# A nanobody on the strands of an archaeal DUF2283 protein

The surface covered by this nanobody lay mostly on the beta strands of an archaeal DUF2283 domain-containing protein, extending onto a short helical stretch and several loops. Acidic side chains shared it with tyrosines, amides and aliphatic groups.

The target sequence: MKVEYDKEADAAYIYLKYPILDGEAKRTIQLNDNIVLDFDKDKKLIGVEILDASSVLNRKALLEVQSS

The starting nanobody (VHH), 123 residues long: DVQLVESGGGLVQPGGSLRLSCAASGFTLRSKVMGWFRQAPGKEREFIGAIQRIAGAKFYAVSVKGRFTISRDNSKNTLYLQMNSLRPEDTAVYYCAAARRLSNIEPGLADYWGQGTLVTVSS

The two are predicted to dock like this:
């Protein structure tokens, strides 16, 4: 499991499978304004994107993600 | 300085194939939602398809699904559109676009646009 933070976009990505190859995500579901779920061809969850991460993650979690 | 430059347009016969490229500079391709649009003369810009950030999930307009394929080469920072089974109604100027989110991949909301490349499908 790996986490990346894109500071420019203020978005965190949680890899439940790493790496994720282009085209491997076959279905994407936006759960709400802040959470996007990526599934593979077998309907397995392979990643979670957190949008506006600085507004949704608690301070400790945000600091850990930003330092990676 | 962010720049998107499309290339690969040209004249092709109906039923033919063409691959468009969109070279990006000033940002990492996988950090943006990348999209393709087209605009025929006298019409509004039409969404063709998009590729999501990071995981690269792909989305297509119904009019091109099964015929067009979006891909990217992150090592070359280049977005591609493979167009197969081309029809005269595919004639348009094709644009690539970049946005922060999938919901922003629209003509009025996208952050960056290329200059366009002309595709003409005619016998």
């Amino acid at each position: 499991m790996k986490v990346e933070y894109d500071k420019e976009a203020d978005a965190a990505y949680i890899y439940l499978k790493y790496p994720i190859l282009d085209g491997e995500a076959k279905r994407t579901i936006q759960l709400n304004d802040n959470i996007v779920l990526d599934f593979d061809k077998d309907k397995k969850l392979i990643g979670v994107e957190i949008l506006d991460a600085s507004s949704v993650l608690n301070r400790k979690a945000l600091l850990e993600v930003q330092s990676s | 300085d962010v720049q998107l430059v499309e290339s690969g347009g040209g004249l092709v016969q109906p039923g033919g194939s063409l691959r468009l490229s969109c070279a990006a500079s000033g940002f990492t391709l996988r950090s943006k939602v990348m999209g393709w649009f087209r605009q025929a003369p006298g019409k509004e810009r039409e969404f063709i398809g998009a590729i999501q950030r990071i995981a690269g999930a792909k989305f297509y307009a119904v009019s091109v699904k099964g015929r067009f394929t979006i891909s990217r080469d992150n090592s070359k920072n280049t977005l591609y559109l493979q167009m197969n089974s081309l029809r005269p109604e595919d004639t348009a100027v094709y644009y690539c676009a970049a946005a922060r989110r999938l919901s922003n991949i629209e003509p009025g909301l996208a952050d960056y646009w290329g200059q366009g490349t002309l595709v003409t499908v005619s016998s």

Every structure and binding outcome here was computed, and none was measured. A script chose the substitutions, and each variant was compared with the parent sequence, meaning the best design up to that point. Residues are numbered sequentially along each chain, without an antibody numbering scheme.

## CDR2 and the strand face

The first variant, Q52R+A57I+R101S, was expected to enhance affinity and became the parent sequence. The starting nanobody could not be placed on the target with any confidence, but this one had a defined interface. In CDR2, R52 formed salt bridges with the target's D38 and E49, while I57 rested against target Y13, A25 and D38. S101, in CDR3, only grazed target Q30.

Arginine's long, positively charged side chain can span neighbouring carboxylates, offering an attraction that glutamine lacks, and isoleucine provides more packing surface than alanine. Both plausibly helped, although the three substitutions arrived together and none could be credited alone.

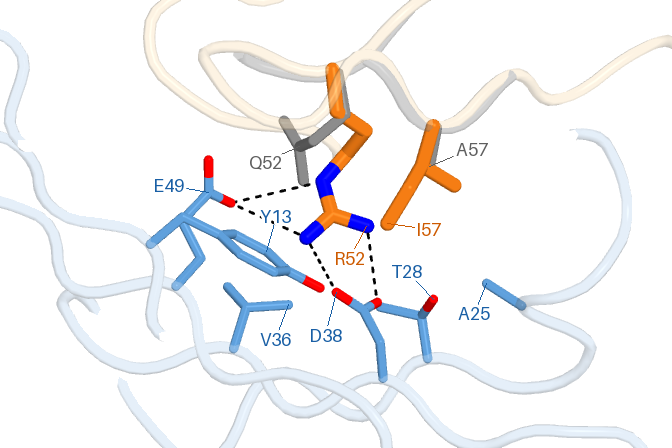
Binder substitutions Q52R and A57I near target Y13, A25, D38 and E49, with the old binder laid onto the new pose, old side chains in gray, new ones in orange and target residues in blue. Each close-up shows one of several predicted models, with close polar atoms joined by dashes; a bond that most other predictions lack is treated as absent in the text.

R52L+K58Y was expected to reduce affinity sharply. In the parent sequence, binder R52 paired with target D38 and E49, and binder K58 formed a salt bridge with D22 in a target loop. With leucine and tyrosine in their places, no reliable binding arrangement emerged. Taking positive charge away from those acidic partners was the likely cause, but the share of each CDR2 substitution was unknown.

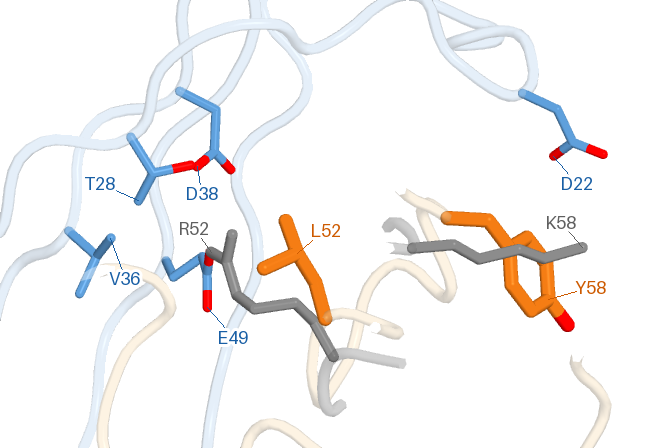
R52L and K58Y on the binder, shown with target D22, V36, D38 and E49.

## CDR3 and its neighbouring loops

A large gain in affinity was expected from the single substitution L102H, which was carried forward. Neither leucine nor histidine at this CDR3 position kept a consistent contact with the target. Elsewhere, binder S31 gained a hydrogen bond to target D6 and stopped packing against target A9, while binder R53 lost its packing against target E49 and L51. The more polar histidine may have altered how the loops settled, but the contacts did not explain so large a gain.

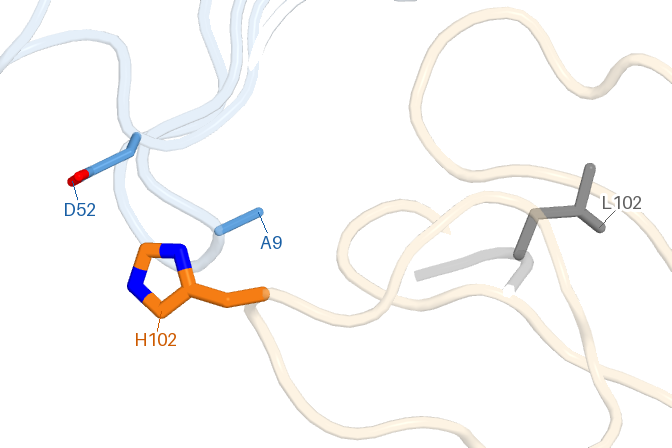
Binder L102H with target A9 and D52, the old binder superimposed on the new pose.

R30G+I57E+S101D+N104D was expected to weaken binding greatly, and the nanobody no longer had a dependable position on the target. R30, in CDR1, had formed a salt bridge with target E4, and binder I57 had packed against target Y13, A25 and D38. The two CDR3 residues had made no lasting contact.

All four substitutions made the binder more negative, probably a poor match for a surface rich in carboxylates. Glutamate at position 57, for instance, would have put a like charge beside target D38.

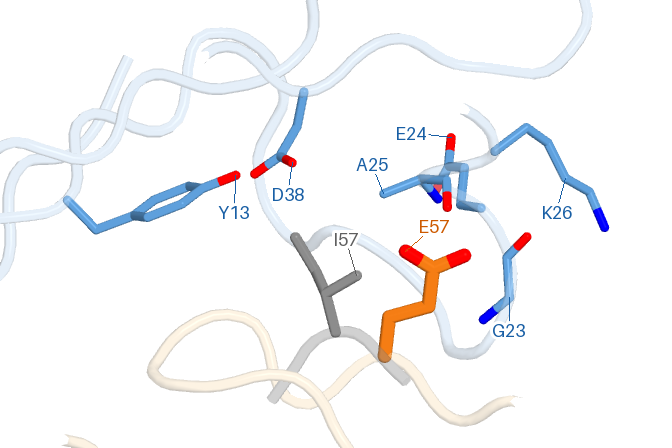
The binder's I57E substitution among target Y13, A25, K26 and D38.

## The target's tyrosines and the CDR1 edge

For A55S, the expectation was a steep drop in affinity. Alanine at this CDR2 position had packed against target Y13 and Y15, whereas serine touched only Y13. CDR1 changed as well: binder R30 traded its salt bridge with target E4 for one with D6, binder T28 lost its backbone hydrogen bond to target E8, and binder S31 lost its bond to target D6.

New contacts from binder R53 to target L51 and from binder R100 to the backbone of target D33 evidently did not compensate. In this parent sequence, adding a small hydroxyl group seemed to disturb the fit well beyond its own neighbourhood.

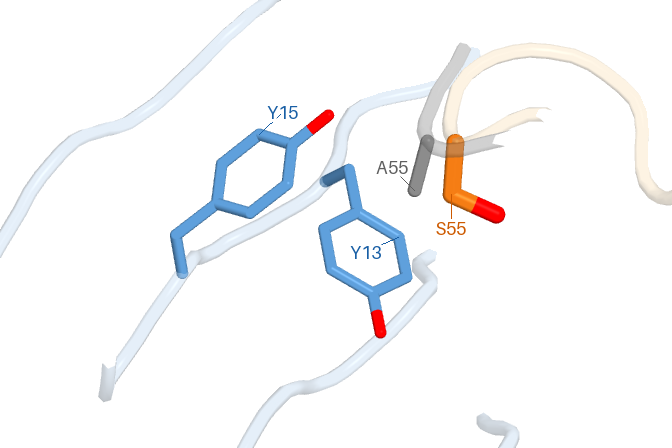
Binder A55S beside the target's Y13 and Y15.

R30K+N104G was also expected to reduce affinity substantially. Lysine preserved the positive charge in CDR1 but paired with target D6 instead of E4, and the hydrogen bond from binder S31 to D6 disappeared. Binder position 104 had no stable contact before or after. Lysine is shorter than arginine and has a different hydrogen-bonding geometry, which might explain the change of partner, although the flexibility of glycine in CDR3 could also have contributed to the loss.

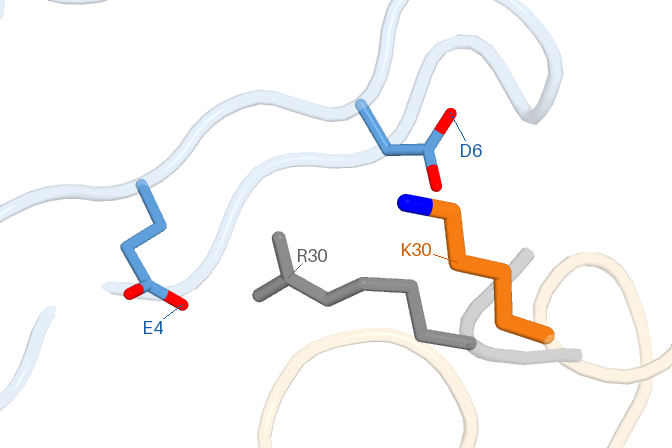
R30K on the binder, with target E4 and D6.

Combining T28Y+S31H+R53M gave a large expected loss of affinity. Binder T28 had hydrogen-bonded to target E8, binder S31 had bonded to target D6 while lying against E8, and binder R53 had made a salt bridge with target E49. The variant yielded no trustworthy model of the complex. Bulky rings may have fitted poorly where small hydroxyl side chains had served, and methionine could not replace arginine's charge.

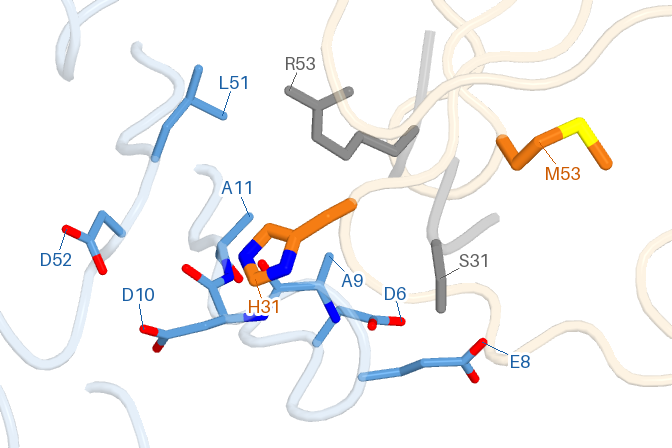
Binder S31H and R53M near target D6, E8, L51 and D52, with the variant laid onto the earlier design's pose.

## Between the tyrosines and target Q30

A55S+S103D+N104D+E106Q was expected to enhance affinity, and all four substitutions entered the parent sequence. In CDR3, S103 had only brushed target L51, whereas D103 lay against target Q30 and made a backbone hydrogen bond with it. Binder R100 gained hydrogen bonds to target N34 and the backbone of D33, and binder R53 regained its packing against target L51. Binder positions 104 and 106 still had no regular partner.

As before, S55 kept target Y13 and lost Y15, and CDR1 gave up some of its contacts with target D6 and E8. A substitution that had been costly alone was thus carried forward in combination, perhaps because a better-seated CDR3 outweighed the cost. Added negative charge was evidently acceptable in this part of the loop.

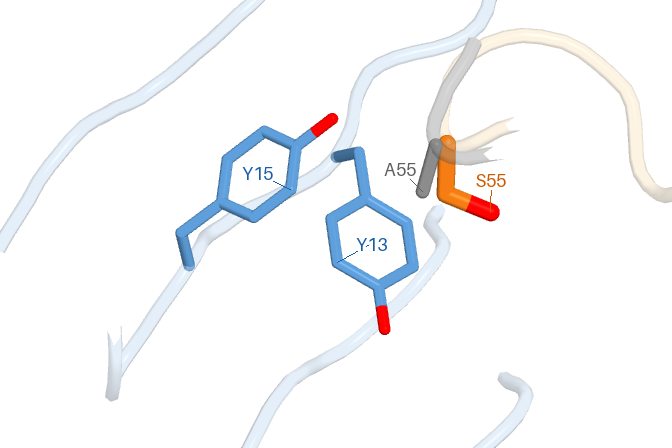
The binder's A55S substitution next to target Y13 and Y15.

Affinity was expected to fall markedly with T28K+S55I+H102S+D103Q. Binder K28 replaced a hydrogen bond to target E8 with a salt bridge, I55 reached beyond target Y13 to Y15 and I20, and binder K58 gained a backbone hydrogen bond to target D22.

Against those gains, binder positions 102 and 103 lost their backbone hydrogen bonds to target Q30. S102 did not keep histidine's packing against the target's T28, and Q103 only skimmed the surface. Binder I54 also came away from target Y13, and binder I57 from target A25 and D38. The larger residue at 55 may have displaced its neighbours while CDR3 loosened, so that attractive new contacts came at the expense of existing ones.

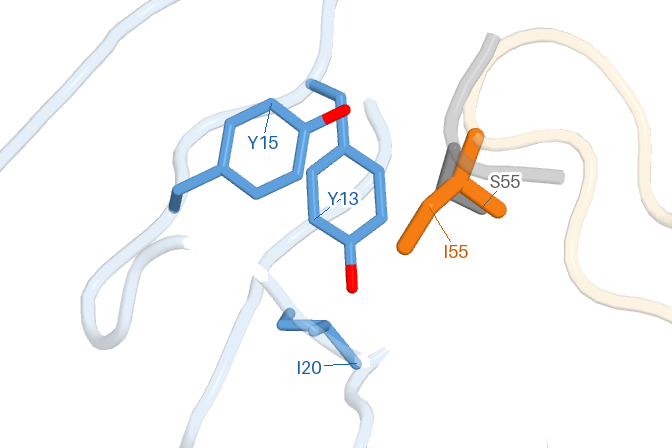
Binder S55I with target Y13, Y15 and I20.

## Within CDR1 and CDR3

With M34V+P107R, affinity was expected to rise, and this variant became the parent sequence. Neither position 34 in CDR1 nor 107 in CDR3 engaged the target steadily, before or after. Nevertheless, binder T28 recovered its backbone hydrogen bond to target E8, and binder S31 again bonded to target D6 and packed against E8. Binder H102 lost its backbone bond to target Q30.

The effect was presumably indirect. Valine might have adjusted the support beneath CDR1, or arginine might have improved long-range attraction to the acidic target, but the two were not tested separately.

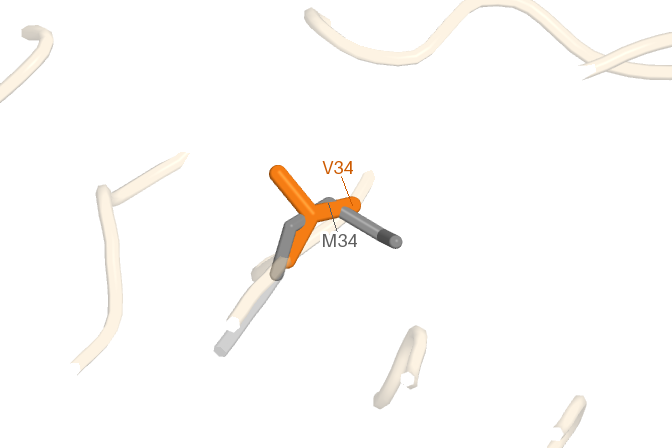
Binder M34V, with no target residue near enough to be drawn.

## CDR2 around target Y13, D38 and E49

R53F+S55T+I57D+S101T was expected to reduce affinity severely, leaving the nanobody without a credible placement. In the parent sequence, R53 had formed a salt bridge with target E49 and leaned on L51, while S55 touched target Y13. Binder I57 had packed against target I20, A25 and D38, and binder S101 had hydrogen-bonded to target Q30.

Phenylalanine could offer packing but no ion pair, and aspartate would have brought negative charge into a partly nonpolar spot beside target D38. These looked like the more disruptive substitutions, though the two threonines could not be ruled out.

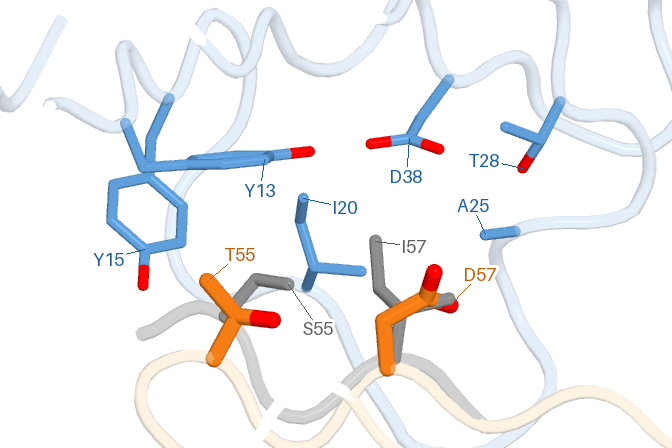
Binder I57D and S55T near target Y13, Y15, I20, A25 and D38, with the variant overlaid on the earlier design's pose.

On its own, I54H was expected to lower affinity. Isoleucine had nestled among target E4, D6, A11, A12 and Y13, and histidine retained only D6 and Y13. Binder R30 also lost its salt bridge to target E4, and binder R53 its packing against target E49 and L51. A flat, polar ring probably filled the space over the target's alanines less well than a branched aliphatic side chain.

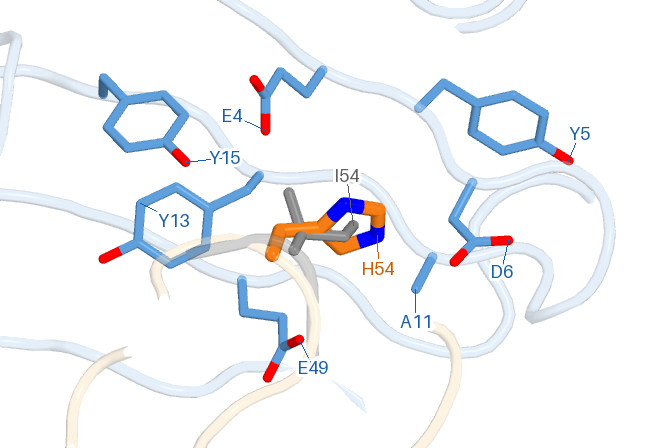
I54H on the binder, surrounded by target E4, D6, A11 and Y13.

R52D brought a drastic reduction in expected affinity. The binder's arginine had lain across target V36 while pairing with D38 and E49, and with aspartate there was no convincing bound structure. This variant isolated position 52. The simplest reading was that a short acidic side chain gave up both reach and attraction, and might have been repelled by the same carboxylates.

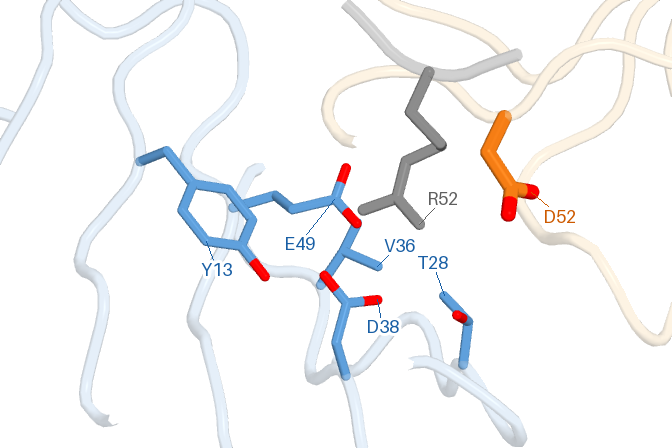
Binder R52D facing target V36, D38 and E49.

The pair I54L+I57N was expected to reduce affinity. Binder L54 kept target D6, A12 and Y13 but lost E4 and A11. Binder N57 stayed against target A25 and exchanged packing on D38 for a hydrogen bond, while losing target I20. A salt bridge also appeared between binder R100 and target D52. The new polar interactions apparently did not repay the lost packing, suggesting that isoleucine's shape mattered at one or both positions.

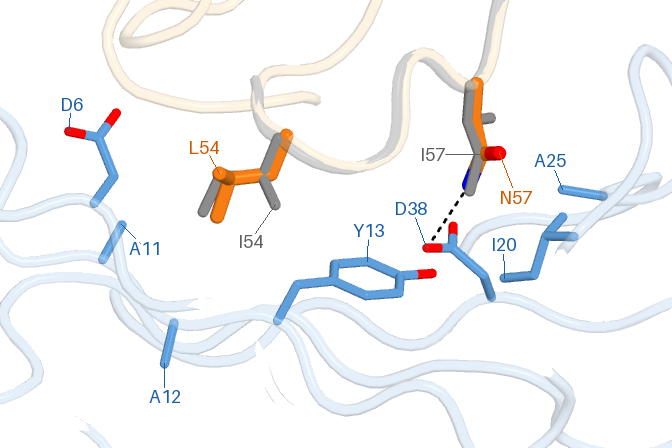
Binder I54L and I57N with target D6, A11, A12, Y13, I20, A25 and D38.

## From the helical edge to the strands

T28K was expected to leave affinity about the same, and the parent sequence was retained. Lysine at this CDR1 position preserved the backbone hydrogen bond to target E8, while threonine's other hydrogen bond to E8 gave way to packing. A backbone interaction can survive a change of side chain, which may explain the tolerance. Simply placing a positive charge near a glutamate brought no predicted benefit.

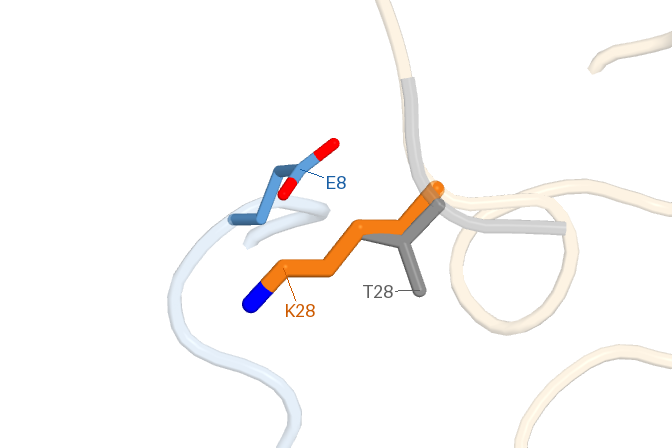
The binder's T28K substitution alongside target E8.

Much weaker binding was expected of R52T+K58E+S101Y, for which the complex could not be modelled reliably. Threonine lacked the length and charge with which binder R52 had engaged target V36, D38 and E49. Binder K58 had been only in glancing contact with target D22, but glutamate could have introduced repulsion there. Tyrosine replaced the small serine that had bonded to target Q30. Losing R52 may have been enough, although all three substitutions could have played a part.

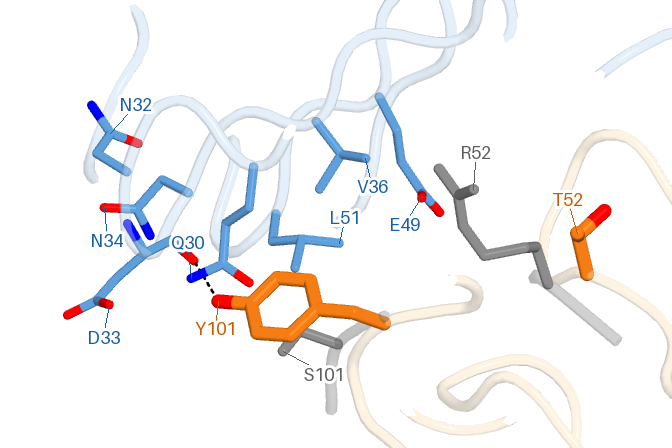
Binder S101Y and R52T with target Q30, N34, V36, E49 and L51.

R52I was expected to cut affinity heavily. Isoleucine might in principle have packed against target V36 as arginine had, but it could not form the salt bridges to target D38 and E49, and no well-defined binding mode remained. Together with the leucine, aspartate and threonine variants, this suggested that position 52 depended on a positive charge at the end of a long side chain.

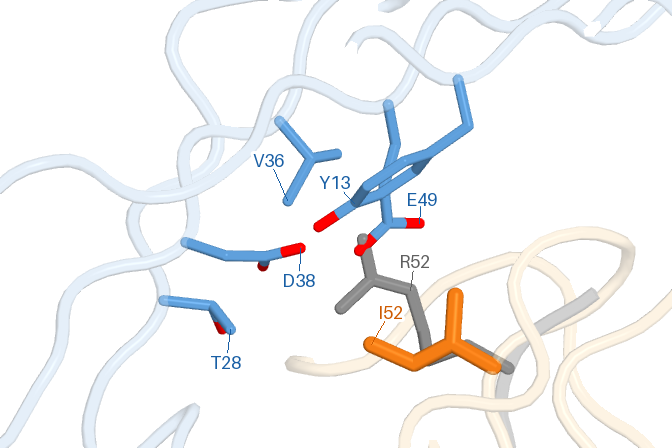
R52I on the binder, near target Y13, V36, D38 and E49.

## The interface as a whole

The best design carried M34V+Q52R+A55S+A57I+R101S+L102H+S103D+N104D+E106Q+P107R. It had a confidently predicted interface and was expected to bind far more strongly than the starting nanobody.

Its sequence: DVQLVESGGGLVQPGGSLRLSCAASGFTLRSKVVGWFRQAPGKEREFIGAIRRISGIKFYAVSVKGRFTISRDNSKNTLYLQMNSLRPEDTAVYYCAAARSHDDIQRGLADYWGQGTLVTVSS

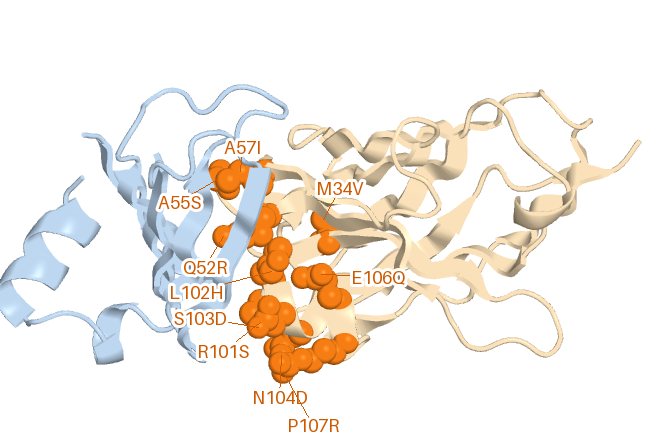
The whole final complex, with the target in pale blue, the binder in pale orange and side chains that differ from the start as orange spheres.

The predictions favored a binder centred on CDR2, with arginine at 52 reaching over target V36 to D38 and E49, and binder R53 adding a salt bridge to E49. Beside those charges they favored branched nonpolar side chains: I54 over target A11, A12 and Y13, and I57 against target I20, A25 and D38. Single substitutions supported the choices at 52 and 54, whereas the evidence for 53 and 57 came from combinations. Binder position 55 appeared to suit a small residue, with serine accepted only alongside changes in CDR3.

On the flanks, the favored CDR1 had R30 paired with target E4 and a small S31 bonded to target D6, while position 28 could meet target E8 with either threonine or lysine. In CDR3, R100 bonded to target D33 and N34, and S101 and D103 to target Q30. Histidine was strongly preferred to leucine at binder position 102, although its packing against target T28 appeared only in later designs.

The predictions argued against replacing R52, against acidic residues at binder positions 52 and 57, and against combinations that put bulky rings in place of small hydrogen-bonding side chains. They also disfavored trading the close packing of the CDR2 isoleucines for extra polar contacts.